# Fitting a helical minibinder to a mite lysozyme

A surface that mixes aromatic rings with acidic side chains poses an awkward chemical problem. The rings offer something to bury, but covering them risks stripping water from the neighbouring carboxylates. Here the surface belongs to a lysozyme from Gamasina, and the binder is a 63-residue miniprotein with three helices.

Target sequence: MKIYAVFFLLSGIAYSSAQDGTRKCLDCICQASTKCNLNQGCHNAGPESYFCGPYTLSYAYWVDAGKPGEGKFDHFEKCLKDKTCSETTVVNYMNKWGTDCDGDGRVTCYDYARIHKGGRNGCPAKWVDDTEYWTSFTDCMQGKN

Starting binder: QKELYSEAALRRKVRRYLKMVVGDLMSPEKFKAVVDQAVKGLVGKEISQEEFKAGVAKAVDAQ

Computed backbone of the complex, before any changes:
């Protein structure tokens, strides 16, 4: 799938190495979600908060990502628990709903991670900044783990 | 592993599971239809948790 910054990073922007960063971006979202527990199952986190897999994904997120995998309801849990299928789900979601949250003319992993936590309308979701998710994600991106 | 549910217990289990997963994304009319269809497909059978989820999913995908 497309790596957004490849063509623009060659213009001398300081973050020219950010494209190795699709793998790092997914890894850091995974780390911030469940400490990337690949044996993470499905759990009820509260009212209408049923999440599955290492990326803590919901049925609604899977639907918004185009129902990757076999596209049937009976496969959404299996997809979201599977490393490859859940990563496809995250990538599809970000390709579809990613926006430039900070207005700098680029959509970066920080935008993707905010939208991952806050949903497809996540850019105005200031509450994400105050979460352990966000702290863990930014630490991971900066190499602090 | 497998369990036989009364129709009433099965209906409660289906409603709870479906609401937890789909929340408000499903209209009340579709929700009721899915519950009715899933119960019909599962009643009278000894079912595992995985077979329960498969029966619900079949009903969702049929609607």
């Amino acid at each position: 799938m497309k790596i957004y910054a490849v063509f623009f990073l060659l213009s001398g922007i300081a973050y020219s190495s950010a494209q190795d960063g699709t793998r790092k971006c997914l890894d850091c979202i995974c780390q911030a979600s469940t400490k990337c527990n690949l044996n993470q199952g499905c759990h009820n986190a509260g009212p209408e908060s049923y999440f599955c897999g290492p990326y803590t994904l919901s049925y609604a997120y899977w639907v918004d990502a185009g129902k990757p995998g076999e596209g049937k309801f009976d496969h959404f849990e299996k997809c979201l628990k599977d490393k490859t299928c859940s990563e496809t789900t995250v990538v599809n979601y970000m390709n579809k709903w990613g926006t430039d949250c900070d207005g700098d003319g680029r959509v970066t992993c920080y935008d993707y991670a905010r939208i991952h936590k806050g949903g497809r309308n996540g850019c105005p979701a200031k509450w994400v900044d105050d979460t352990e998710y966000w702290t863990s994600f930014t630490d991971c991106m900066q190499g602090k783990n | 592993q497998k369990e036989l549910y009364s129709e009433a217990a099965l209906r409660r289990k289906v409603r709870r599971y479906l609401k937890m997963v789909v929340g408000d994304l499903m209209s009340p009319e579709k929700f009721k239809a899915v519950v009715d269809q899933a119960v019909k497909g599962l009643v009278g059978k000894e079912i595992s948790q995985e077979e329960f989820k498969a029966g619900v999913a079949k009903a969702v995908d049929a609607q």

All the structures are computed, so every effect on binding is a prediction rather than a measurement. Each design makes two replacements in the baseline, the best binder up to that point.

## Helix 3 and the binder's loops

The starting binder has no reliable placement on the lysozyme, so we cannot say what any of its residues touch. The first design, D24->E + V60->A, lengthens an acid in the loop after helix 1 and trims a valine in helix 3. It scores about level with the baseline. The placement stays uncertain, and neither replacement is kept.

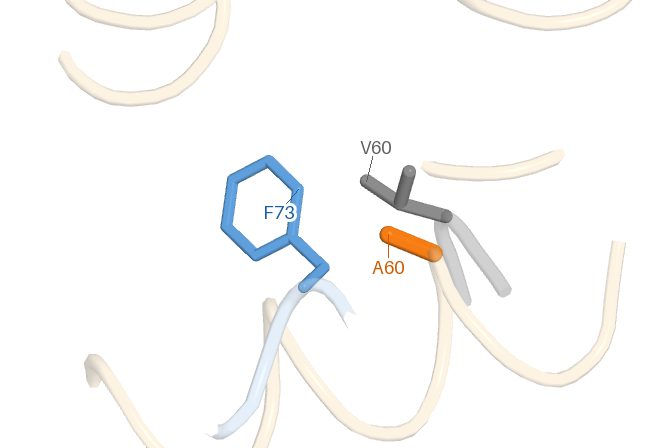
Binder V60->A near target F73, with the old side chain gray, the new one orange and target residues blue, as in all the close-ups. Each close-up shows one of several predicted models, with close polar atoms joined by dashes; the description keeps to bonds found in a majority of the models.

K53->E + V60->L reverses a charge on helix 3 and enlarges that same valine. Predicted binding is weaker. An extra carboxylate could be unwelcome near an acidic surface, but there is no dependable complex to support that reading or to separate the two changes.

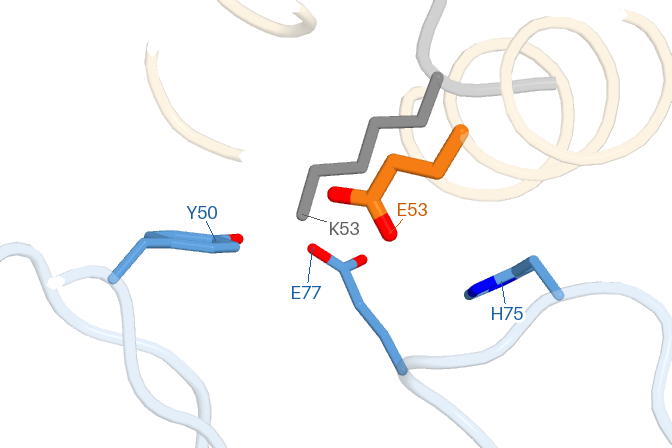
Binder K53->E with target Y50, H75 and E77.

In the loop after helix 1, G23->S + L25->F gives a glycine a side chain and makes a leucine aromatic. This design comes out behind in the prediction, again without a settled position. Serine may restrict a turn that needs glycine's flexibility, or the ring may be hard to accommodate.

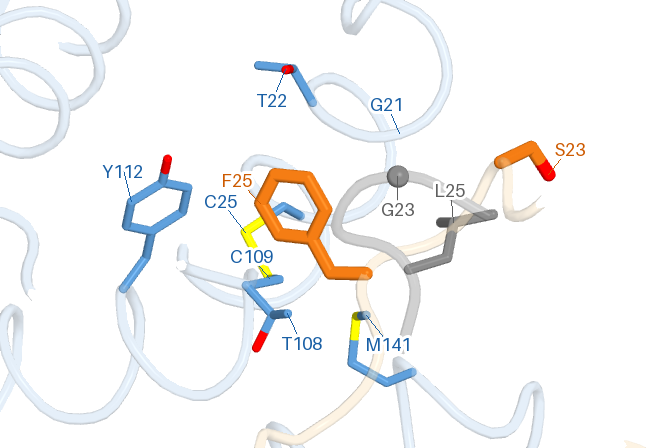
Binder G23->S + L25->F, with the old binder laid onto the new pose, beside target G21, T22, C25, T108, C109, Y112 and M141.

E3->P + L25->M stiffens the binder's N-terminal loop and puts a more flexible hydrophobic chain at position 25. The prediction is essentially unchanged. No defined interface appears, and the starting binder remains the baseline.

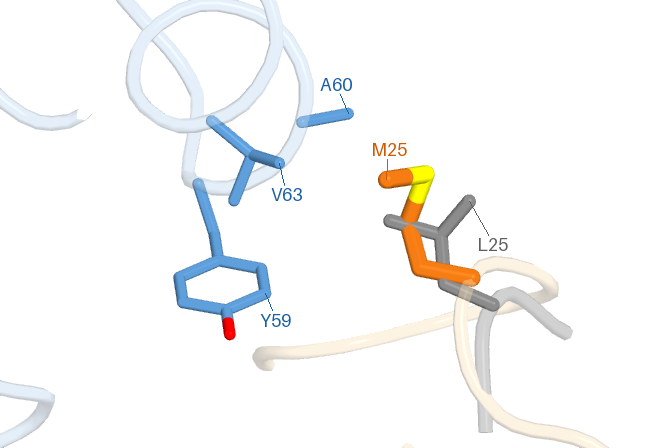
Binder L25->M with target Y59, A60 and V63.

## Along the helical bundle

V14->T + K58->E exchanges a methyl for a hydroxyl in helix 1 and reverses a charge in helix 3. It too scores about the same as the baseline. With the docking unresolved, we cannot tell whether both changes are neutral or whether they cancel.

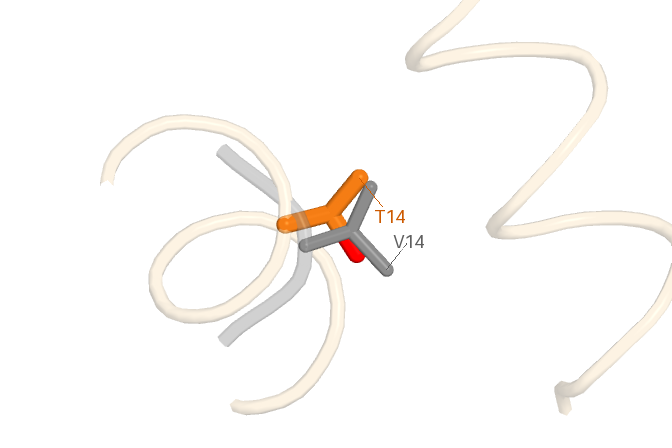
Binder V14->T, with no target residue close enough to draw.

L25->M + K40->A pairs the loop methionine with removal of a lysine from helix 2. Predicted binding holds roughly steady, and the placement is still unclear. Methionine at binder position 25 has now made no evident difference in two pairings, which suggests it is tolerated without being useful.

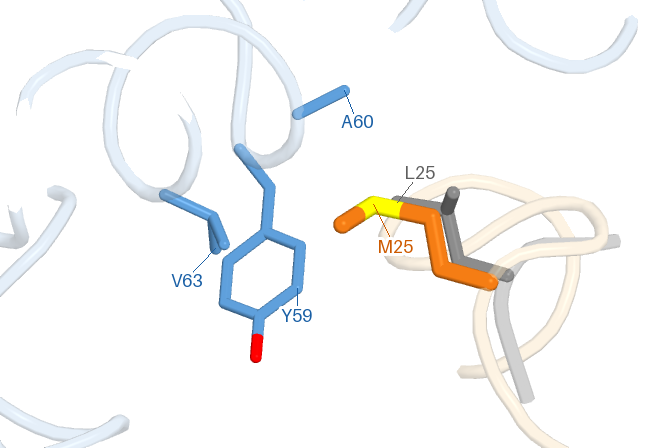
Binder L25->M in this pairing, alongside target Y59, A60 and V63.

V21->A + K53->F shrinks a hydrophobic side chain on helix 1 and trades a helix 3 lysine for a ring. The design scores below the baseline and yields no trustworthy contacts. Both designs lacking binder K53 have fallen behind, hinting that the lysine matters, although each carries a second replacement.

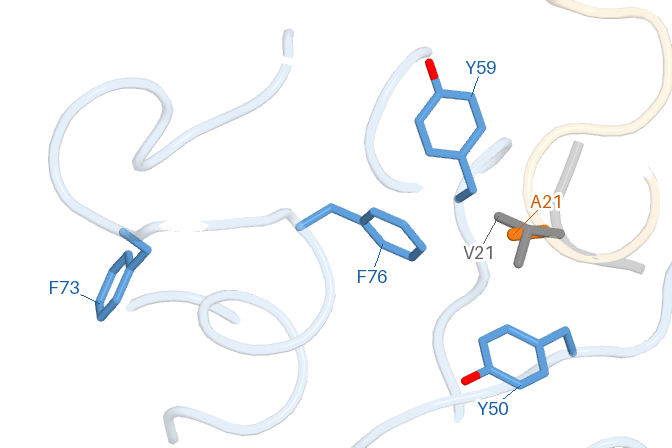
Binder V21->A among target Y50, Y59, F73 and F76.

Y17->R + M20->I alters neighbouring turns of helix 1, replacing a ring with a cation and a flexible chain with a branched one. This binder is predicted to bind more weakly. Losing aromatic surface or adding a β-branched residue to a helix could each be costly, but the complex is too uncertain to decide.

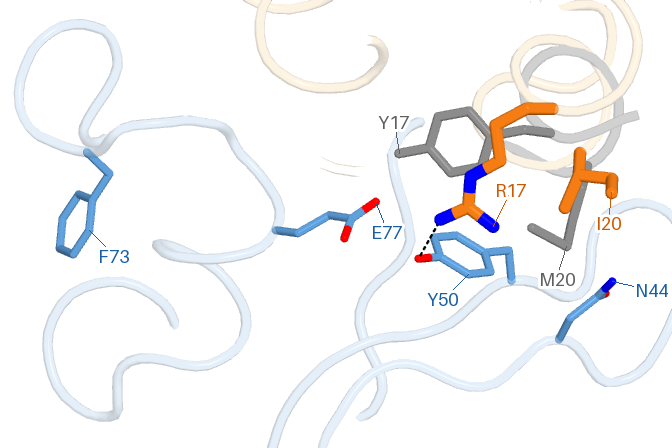
Binder Y17->R + M20->I with target N44, Y50, F73 and E77.

K2->R + V34->A keeps a positive charge near the N terminus and shortens a side chain in helix 2. It comes out ahead in the prediction and becomes the baseline. The binder now has a defined position, yet neither R2 nor A34 touches the target consistently, so their contacts do not explain the gain. An indirect effect on how the bundle packs is one possibility.

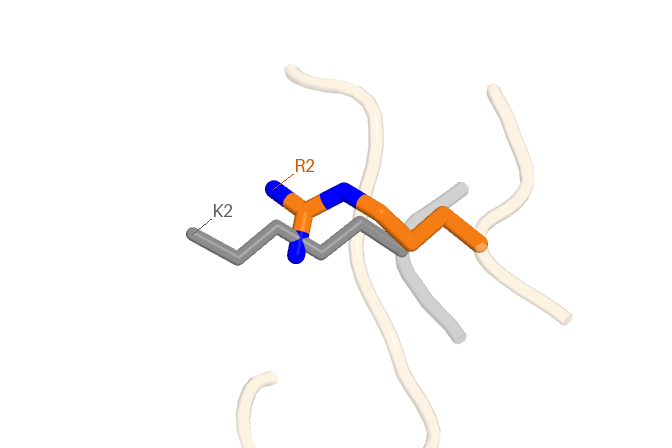
Binder K2->R, with no target residue within drawing distance.

## The aromatic patch around target Y59

In this baseline, binder V22 rests against target Y59 and F73, while binder K53 hydrogen-bonds to target Y50 and forms a salt bridge with E77. V22->L + K53->M changes both, and predicted binding is weaker. The defined placement is lost. Methionine has much of lysine's reach but no charge, so a missing salt bridge is a plausible cause, consistent with the glutamate and phenylalanine tried there. The larger leucine may also crowd the rings.

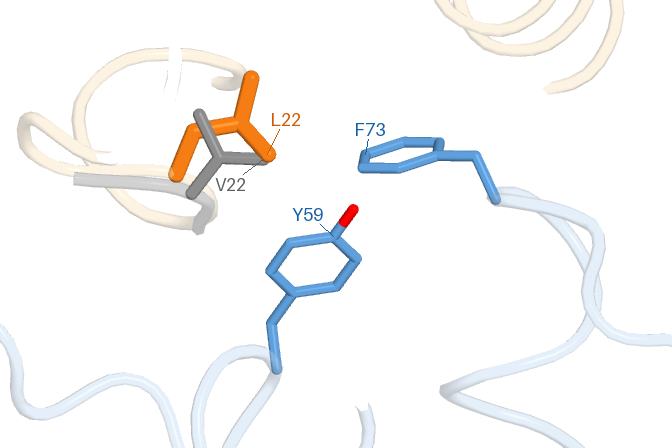
Binder V22->L with target Y59 and F73.

Next comes V21->K + D61->F. Binder V21 nestles among target Y50, Y59, F73 and F76. Binder D61 lies against target K72 and F73 and hydrogen-bonds to the backbone of F73 and D74, close to D74's own negative charge. The design scores far below the baseline and no longer docks convincingly. Burying a lysine where valine fills an aromatic cluster is probably expensive, and phenylalanine cannot make the aspartate's side-chain hydrogen bonds.

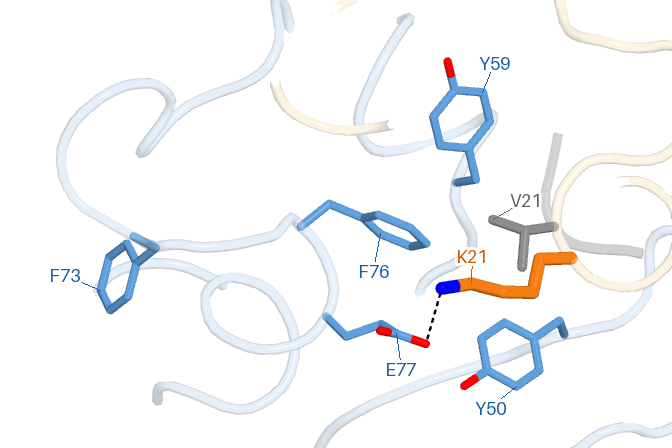
Binder V21->K with target Y50, Y59, F73, F76 and E77.

## The flanking loops at target E48 and D74

V14->T + M20->A returns to helix 1, where V14 has no consistent partner on the target and M20 leans on target N44 and Y50. Predicted binding is stronger, and both replacements enter the baseline. T14 also makes no lasting contact, but the backbone of binder A20 hydrogen-bonds to the backbone of target E48, S49 and Y50. Binder K19 and D24 gain backbone hydrogen bonds with target E48, binder K53 settles against target E77, and binder D61 loses its bond to target D74. The smaller side chain may let the main chains approach in this arrangement, though a contribution from T14 cannot be excluded.

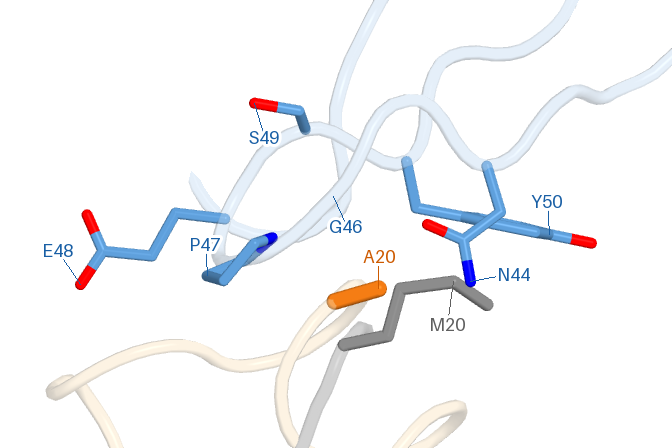
Binder M20->A beside target N44 and the stretch from G46 to Y50.

K19->R + V60->E involves both flanks: binder K19 shares a main-chain hydrogen bond with target E48, and binder V60 touches target F73. The design falls far behind in the prediction, with no credible placement. Arginine could in principle keep a main-chain bond, so suspicion falls more on the glutamate, which brings negative charge to an aromatic contact next to target D74.

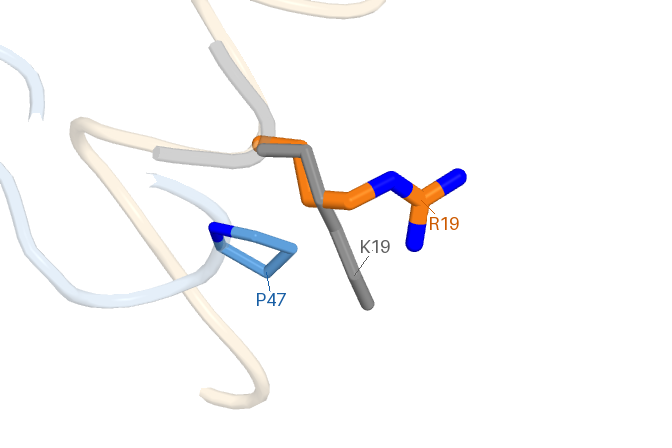
Binder K19->R near target P47, with the variant laid onto the earlier design's pose.

A57->G + D61->Y acts on helix 3. Binder A57 sits against target F73 and D74, while binder D61 touches F73 and bonds to its backbone, still near the D74 carboxylate. Predicted binding is much weaker, and the docking becomes uncertain. Glycine likely removes a snug methyl contact and loosens the helix. Both designs with a ring at position 61 have also fared very poorly, though neither tests it alone.

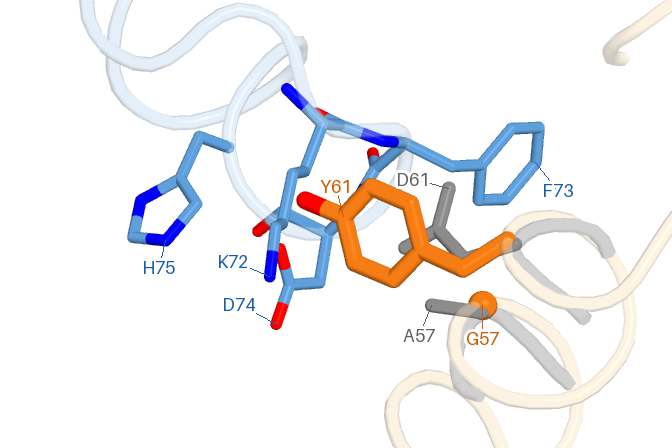
Binder A57->G + D61->Y, laid onto the earlier design's pose, with target K72, F73, D74 and H75.

In L18->G + D24->N, the binder gives up a leucine that contacts target F73 and neutralizes an aspartate that lies near target E48 and makes a backbone hydrogen bond to it. The result scores below the baseline. The binder shifts: G18 makes no steady contact, N24 rests on target E48, and V60 meets target Y59. The main-chain bonds from binder K19 and A20 to target E48 disappear, as does the one from A20 to target S49. Any relief of repulsion seems outweighed by the lost packing and hydrogen bonds.

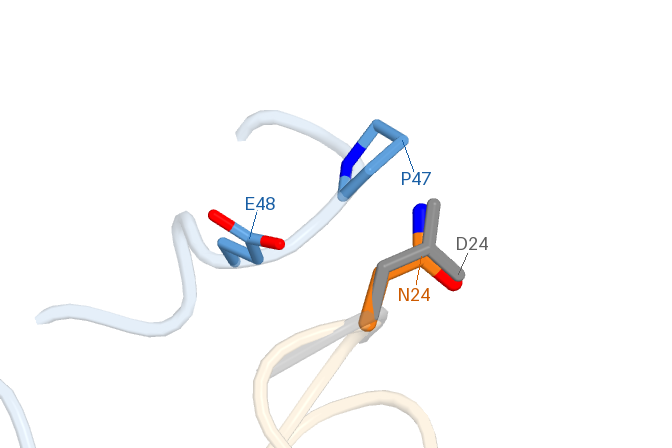
Binder D24->N with target P47 and E48, the old binder laid onto the new pose.

A20->K + A57->E puts long, charged side chains in place of two binder alanines: A20, bonded to the target's E48–Y50 backbone, and A57, tucked against target F73 and D74. The design comes out behind in the prediction, and its position can no longer be trusted. Glutamate may be repelled by target D74, and lysine's charge may be hard to accommodate beside target Y50.

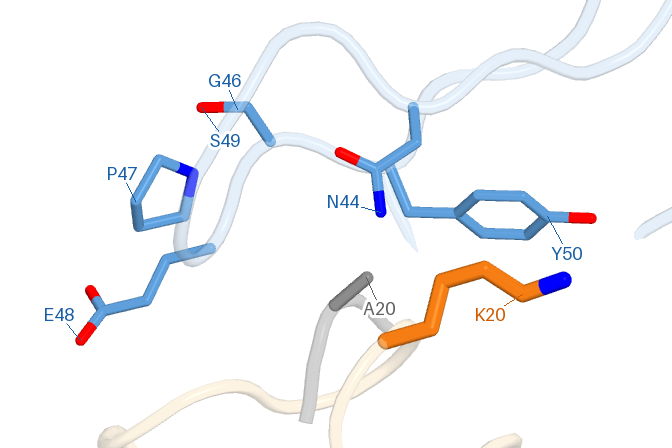
Binder A20->K with target N44 and residues G46 to Y50.

A20->M + D61->K restores methionine where alanine bonds to that same stretch of backbone, and reverses the charge of the aspartate held against target F73 near D74. This design is predicted to bind much more tightly and becomes the baseline. Binder M20 again lies on target N44 and Y50, and binder K61 rests against target E70, without a salt bridge. The binder shifts so that its E50 hydrogen-bonds to target H75 while its K53 and A57 pack against that ring. In exchange, binder Y17, L18 and K19 lose their respective contacts with target Y50, F73 and E48.

Removing a negative charge near target E70 and D74 plausibly lets helix 3 find a better seat. Still, the two replacements arrive together, and since alanine and methionine each appear in an improved design, the preference at position 20 may depend on how the binder sits.

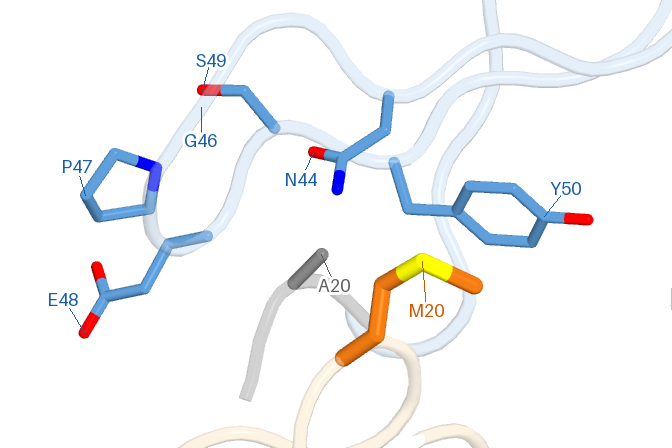
Binder A20->M beside target N44, P47, E48, S49 and Y50.

## The whole interface

That last design is the best overall and scores far above the start, with a confidently modelled interface. It carries K2->R + V14->T + V34->A + D61->K.

Final binder: QRELYSEAALRRKTRRYLKMVVGDLMSPEKFKAAVDQAVKGLVGKEISQEEFKAGVAKAVKAQ

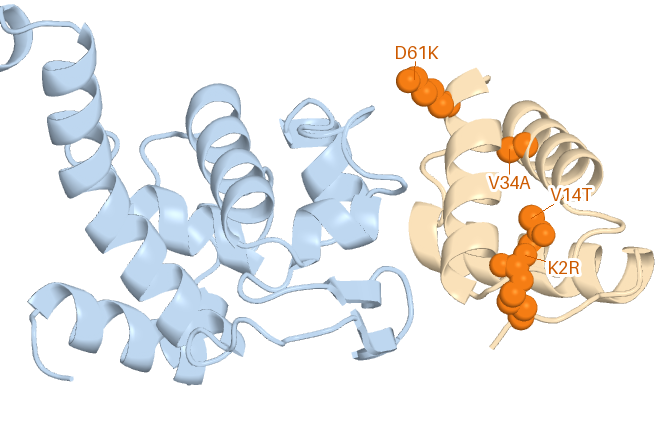
The final complex, with the target pale blue, the binder pale orange and the side chains that differ from the start as orange spheres.

The predictions favor compact aliphatic side chains over the target's rings: binder V21 among target Y50, Y59 and F76, with binder V22 and L25 against target Y59 and binder M20 on target N44 and Y50. Around that core they favor polar partners, with binder K53 forming a salt bridge to target E77, binder Y17 hydrogen-bonding to the same acid, and binder E50 hydrogen-bonding to target H75. Helix 3 does best with a small alanine at 57 and a lysine at 61, facing the target's acidic loop.

Because every replacement is paired, the cautions are inferences. The predictions argue against charge at binder position 21, lysine at 20, losing the lysine at 53, acids at 57 or 60, glycine at 18 or 57, and aromatic rings at 61.